How can a binder grip a surface of exposed hydrophobic side chains with acidic groups set among them? That was the problem posed by this site on an MmgE/PrpD family protein from Cryptosporangium, where loops and helical segments presented methionine, valine, proline and phenylalanine alongside an aspartate and a glutamate. All structures and binding effects described here were predicted by computation, and none was measured in a laboratory.

Target sequence: MTPSSPYGPASFAEVYPDVVAAGSLATALGRAAADAGLDLGEIQAADPMVVLEWAEVRSVTPEGRPLWVRTTPFERVFGIDGRSHDGQRLRGGTSDLTEVARAAAAWRSGATFEEIRRAAAFLLP

Starting nanobody: QVQLVESGGRLVQTGGSLRLSCAASGDTSGIDVMGWFRQAPGKEREFVAAIVPAVGSTYYADSVAGRFTISRDNAKNTVALQMNSLKPEDTAIYYCAAQAASPRRGFVRYWGQGTQVTVSS

Co-folded model of the target and the binder:
């Protein structure tokens, strides 16, 4: 296997081979969750053009805001943005999609901000 | 800086077929998704189809599924939209779009200038 040039910016496929192989961030996150024994419910992209870069984990309440998961270009980071049931902003980034799945599962279960952070140490205080 | 140029739009009769093409030029190395949108008179621009060129995954609006096929053309950084079984409601300006990563701007969406498709009854 011949690597790409070490001096150019890494392509999306080089940085996120799992997301590309799955065809979308939503599918990749769902697979990571399933492998860890977790159910995140429906996971959707914000629109079809951003299937590789953005996924929304639906709230358990119909009125609730989704938990956003985003890739960043050129470096492997899955960013989270959302709100805990007790009202705190959920933000952070990790290179491990299973950590994202654990945070999302805790959030969907109704855990408090501090409980979610114990399950997902990558989240900012 | 990505430039997208659509071609192939024209007048066709109901039931006809048409193939649109979109060529990307400029700083195309960061393009990860390409697609088509359309805008009919008096309506908002709507998604039609998208492809992830690296793996060939495709996505379609419900209104065109089974009738339209997006594909990567053998020419570099070119995508095509094969439109079959055309209906008058497919009349629109069709826009090519590209979702790309840029070192200075992060993820950016680029648009072409559009190509007119008119389907007569």

Numbering runs sequentially along each chain and follows no antibody scheme. At the start, target Met49 lay among binder Val33 of CDR1, framework Phe37, and Gln99 and Arg109 of CDR3. Gln99 also hydrogen-bonded to target Glu53, and Arg109 formed a salt bridge with target Asp47. Elsewhere in CDR3, Ala101, Pro103 and Phe107 covered the target's Thr72 to Phe74 loop, while CDR2 lay against target Val20, Gly23, Val51 and Leu52.

The first candidate combined A97V and R109S in CDR3, and it scored far below the starting design. Ala97 had only grazed target Met49, whereas Arg109 had rested against it and paired with target Asp47. Serine was probably too short for either role, and valine may have crowded the methionine, but no reliable binding arrangement emerged to test either idea.

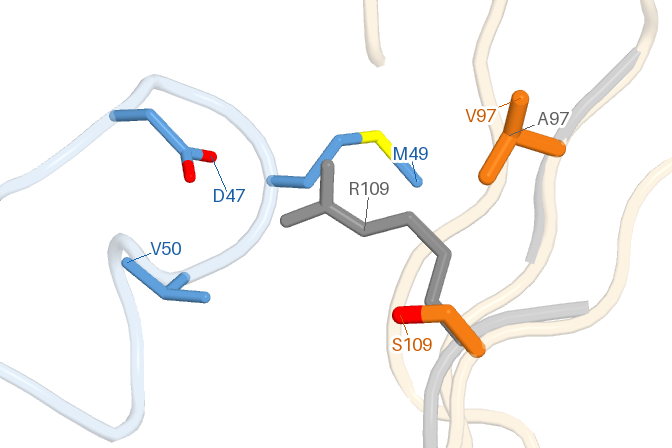
A97V and R109S are overlaid on the earlier pose near target Asp47, Met49 and Val50, with old side chains gray, new ones orange and target residues blue. Dashes in these pictures mark polar contacts in a single prediction; only those that persist from model to model count as bonds in the text.

Pairing V55Y in CDR2 with P103K in CDR3 had a strongly negative predicted effect. Val55 had contacted target Val20, and Pro103 target Phe74. The candidate could not be placed with confidence, so a tyrosine too large for its spot and a loop loosened by losing proline both remained possible explanations.

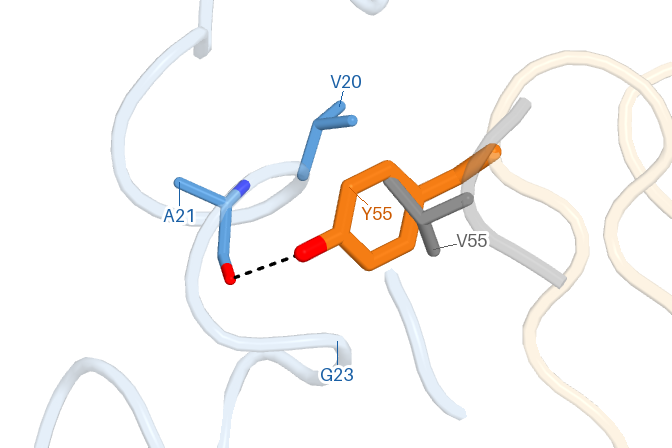
V55Y is shown beside target Val20, Ala21 and Gly23.

The CDR3 mutations A101D and F107V together were predicted to be severely damaging. Phe107 had spanned target Phe12, Glu53, Thr72 and Pro73, and Ala101 had touched target Phe74. Valine lacks the reach of an aromatic ring, and aspartate is costly to desolvate against a nonpolar surface. Either could explain why no convincing complex formed.

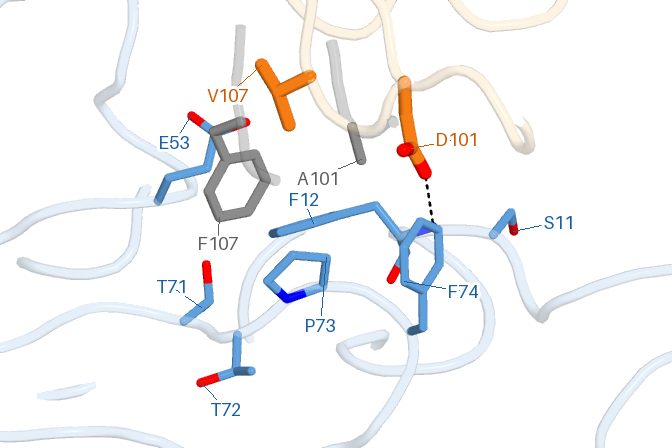
A101D and F107V appear with target Phe12, Glu53 and the stretch from Thr71 to Phe74.

S102T, alone in CDR3, gave a much poorer predicted binder. Ser102 had made only glancing contact with target Phe74, yet the added methyl group left the binder's placement uncertain. The contacts did not explain this, although a β-branched residue might have altered the loop's shape.

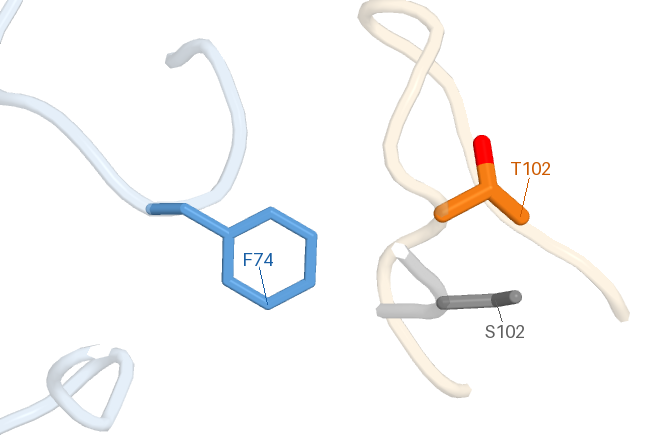
S102T is drawn next to target Phe74.

The CDR2 mutation S57I was expected to help. Serine had scarcely reached target Gly23, while isoleucine settled against it. Glycine leaves the backbone exposed, and a larger nonpolar side chain probably covered that surface better. This candidate became the best design so far.

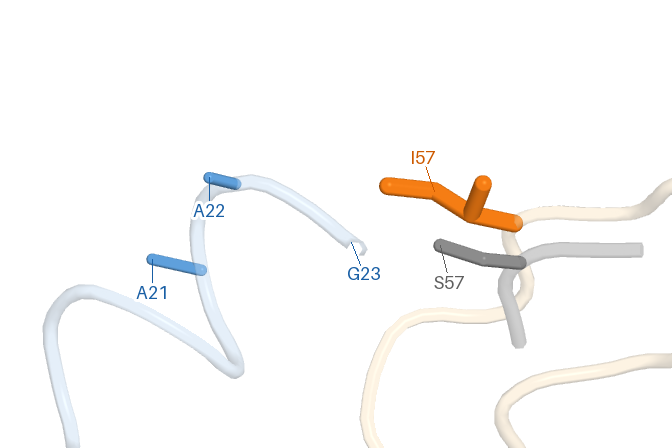
S57I is shown facing target Ala21, Ala22 and Gly23.

With Ile57 retained, D32F in CDR1 and Q99W in CDR3 scored far below the best design so far. Asp32 had leaned on target Phe12, and Gln99 had contacted target Met49 while hydrogen-bonding to Glu53. Two large rings may have overfilled the space, but there was no dependable pose, and neither mutation could be blamed separately.

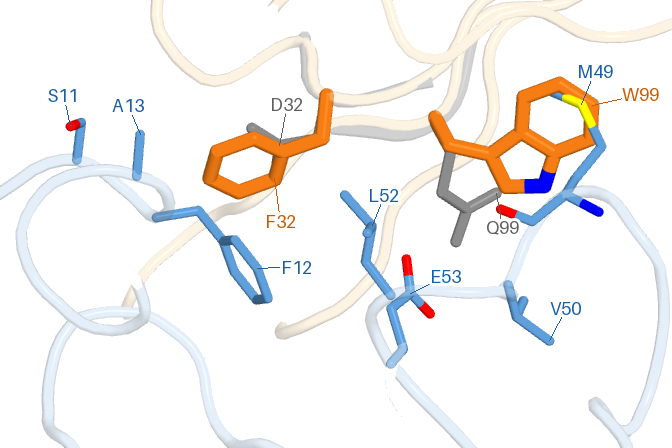
D32F and Q99W are superimposed on the earlier pose near target Phe12, Met49, Leu52 and Glu53.

Q99R by itself was expected to hurt badly. Arginine formed a salt bridge with target Glu53, replacing glutamine's hydrogen bond and its close fit against target Met49 and Glu53. Charge complementarity apparently did not make up for the fit of the shorter, neutral amide.

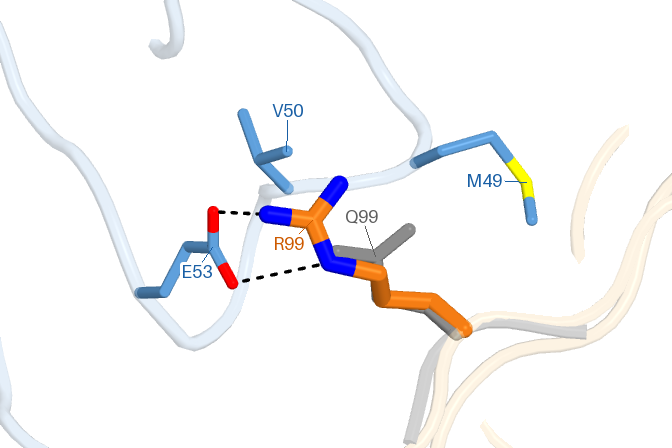
Q99R is displayed with target Met49, Val50 and Glu53.

For G106T with R109I, both in CDR3, the predicted effect was strongly negative. Threonine, like glycine, only brushed target Pro73. Isoleucine lost the salt bridge to target Asp47 and most of the contact with Met49. The loop's other contacts shifted too: binder Ala101 and Arg105 gained target Pro73 and Phe74, respectively, while binder Gln99 lost its packing against Glu53 and Pro103 left Phe74. Either mutation could have driven these changes.

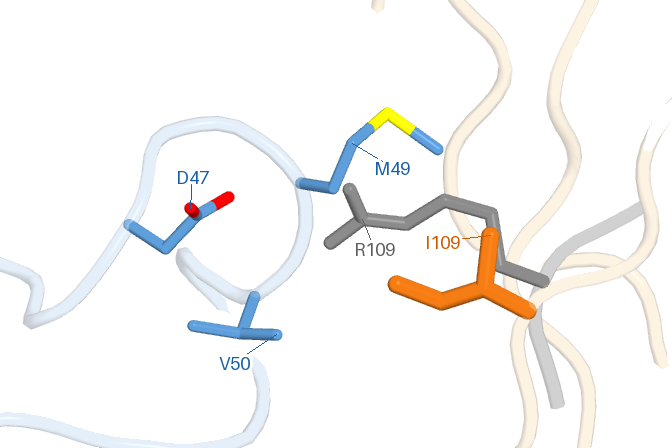
R109I is shown near target Asp47, Met49 and Val50.

A candidate carrying D32L and Q99D was a far poorer predicted binder. It adopted a different pose, with Leu32 against target Arg70 and Thr72, and Asp99 in a salt bridge with that arginine. In the original arrangement, Asp99 would have faced target Glu53, so repulsion between the acids may have encouraged the move.

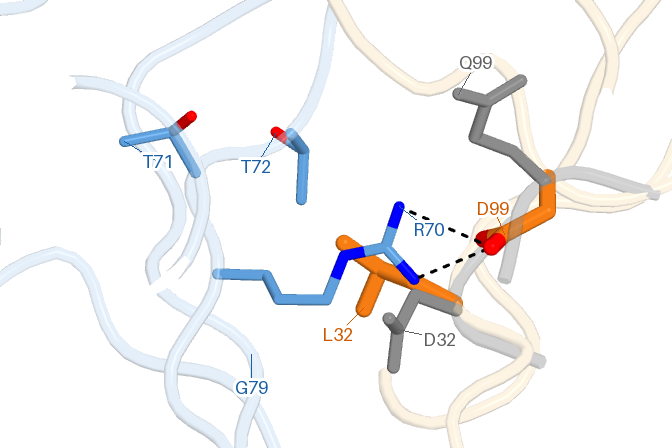
D32L and Q99D appear near target Arg70, Thr71 and Thr72, with the old binder overlaid on the new pose.

Q99M was predicted to be highly damaging. Methionine kept the contact with target Met49 but could not donate a hydrogen bond to target Glu53, which now also lay close to the like charge of binder Asp32. Since methionine resembles glutamine in size, the result suggested that the amide itself mattered.

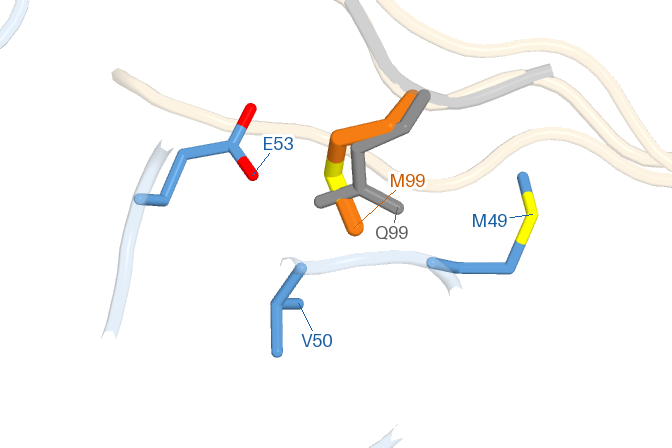
Q99M is drawn among target Met49, Val50 and Glu53.

The CDR1 pair V33P and G35K scored far below the best design so far, which still carried only S57I. Val33 had contacted target Met49 and Leu52, and Gly35 had lain just within reach of Met49. No trustworthy pose was found. Proline may have distorted the backbone, or lysine may have intruded on the space for the methionine.

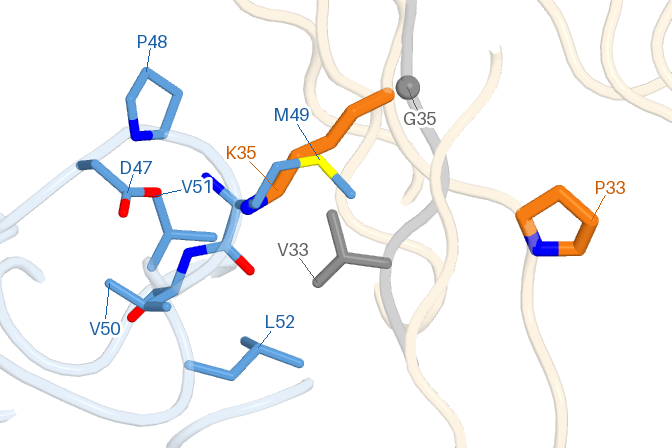
V33P and G35K are laid over the earlier pose beside target residues Asp47 to Leu52.

A101V in CDR3 was predicted to be advantageous. Alanine had touched only target Phe74, whereas valine reached both Phe74 and Phe12. Binder Phe107 also gained target Thr71, although binder Pro103 lost Phe74. A modest increase in nonpolar bulk seemed to suit the space between the two target rings, and Val101 was carried forward with Ile57.

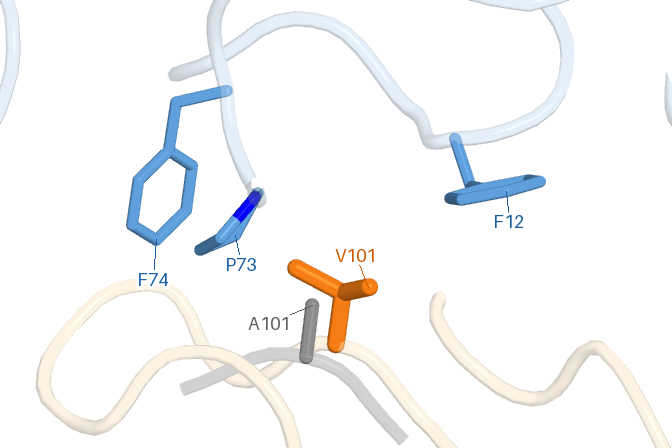
A101V is shown with target Phe12, Pro73 and Phe74.

Q99R was then tried on this new background, where its predicted effect was strongly negative. The salt bridge to target Glu53 again replaced glutamine's contacts. In addition, binder Asp32 lost target Phe12 and binder Phe107 lost target Thr71, suggesting that the longer side chain disturbed its neighbours.

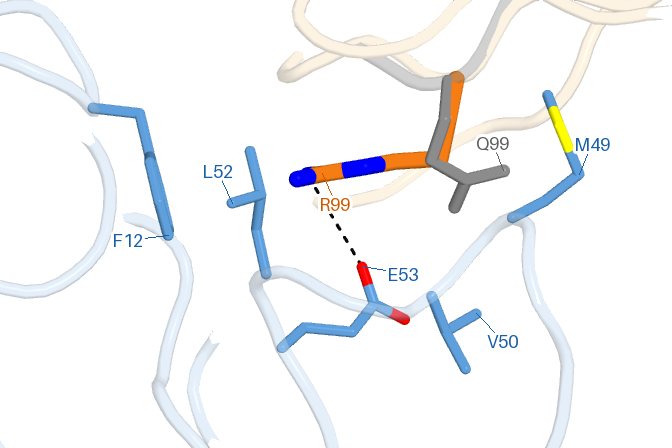
Q99R appears among target Phe12, Met49, Val50, Leu52 and Glu53.

Combining D32G in CDR1 with S102D in CDR3 produced a better predicted binder. Gly32 gave up target Phe12 and only skimmed Leu52, while Asp102 remained as marginal to target Phe74 as serine had been. Binder Val101 gained target Pro73, Ile57 renewed its contact with target Gly23, and Pro103 lost one with target Pro9. Removing an acid near target Glu53 may have helped, as might a change in CDR3 shape, but the contacts did not settle the cause. Both mutations were kept.

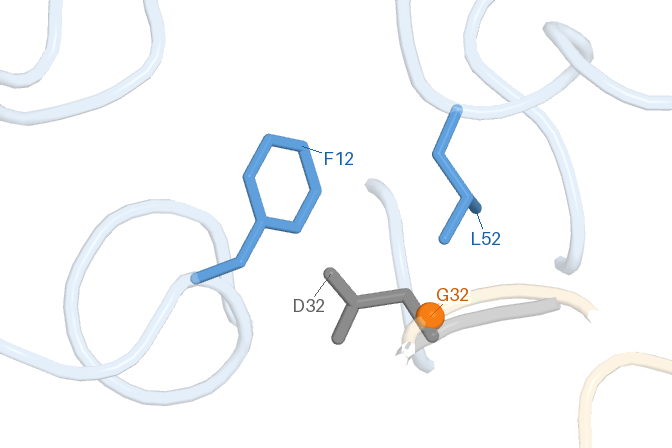
D32G is drawn near target Phe12 and Leu52.

D102G scored below the best design so far. Neither aspartate nor glycine made more than slight contact with target Phe74, so the interface offered no direct explanation. Glycine may have made CDR3 more flexible, and Asp102 stayed.

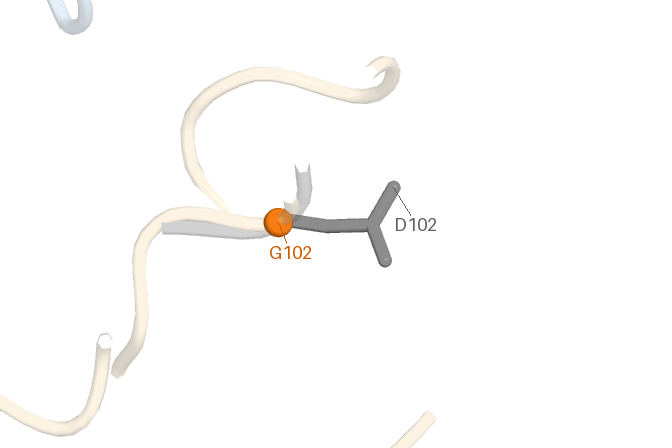
D102G is shown with no target residue close enough to be drawn.

Together, G32L and R109L had a positive predicted effect. Leu32 restored contact with target Phe12 without the original negative charge. Leu109 gave up the salt bridge to target Asp47 but stayed against Met49, which isoleucine had hardly reached in its own candidate. Binder Ala97 now contacted Met49 as well, and Gln99 shifted its packing from target Met49 and Glu53 to Val50 while keeping its hydrogen bond. Better nonpolar coverage plausibly explained the gain, though neither leucine was tested alone. Both were retained.

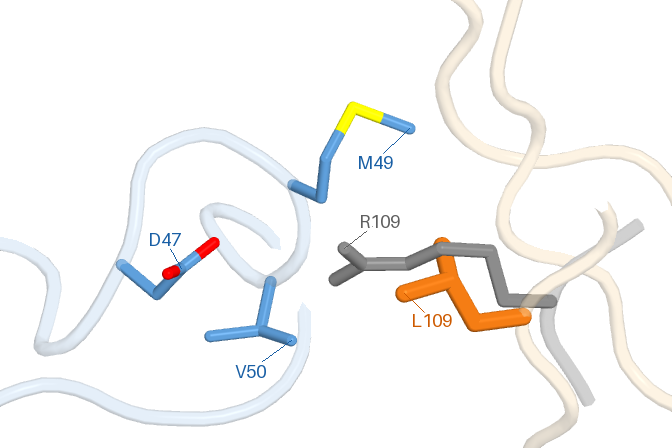
R109L is displayed beside target Asp47, Met49 and Val50.

The best design overall carried D32L, S57I, A101V, S102D and R109L. It was a far better predicted binder than the starting nanobody, and its interface was modelled with confidence.

Final sequence: QVQLVESGGRLVQTGGSLRLSCAASGDTSGILVMGWFRQAPGKEREFVAAIVPAVGITYYADSVAGRFTISRDNAKNTVALQMNSLKPEDTAIYYCAAQAVDPRRGFVLYWGQGTQVTVSS

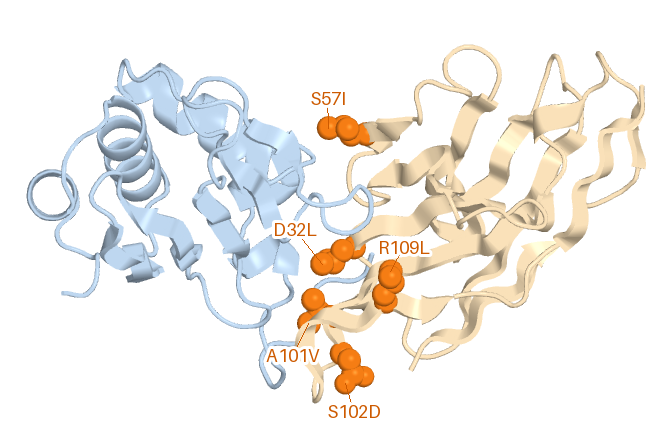
The whole final complex is shown with the target pale blue, the binder pale orange and the side chains that differ from the start as orange spheres.

The predictions favored a binder that surrounded target Met49 with nonpolar side chains, here Val33, Phe37, Ala97 and Leu109. The salt bridge to target Asp47 was dispensable in a design that kept this enclosure. They also favored aliphatic residues at binder positions 32 and 101, alongside the broad ring of Phe107, to cover target Phe12 and the stretch from Thr71 to Phe74. In CDR2, Val55 met target Val20, Ile57 covered target Gly23, and Tyr59 hydrogen-bonded to that glycine's backbone, while framework Phe47 rested on target Pro48.

The clearest polar preference was for binder Gln99 as a neutral hydrogen-bond partner to target Glu53, where arginine and methionine were both much poorer predicted substitutes. At binder position 102, aspartate was favored over glycine and serine over threonine, despite little direct contact. Combinations that put large aromatics at binder positions 32, 55 or 99, placed charges at 35 or 101, or shrank Phe107 were also disfavored, although the individual causes remained unresolved. Overall, the predictions favored closely fitting, moderately sized hydrophobic side chains around a preserved glutamine hydrogen bond.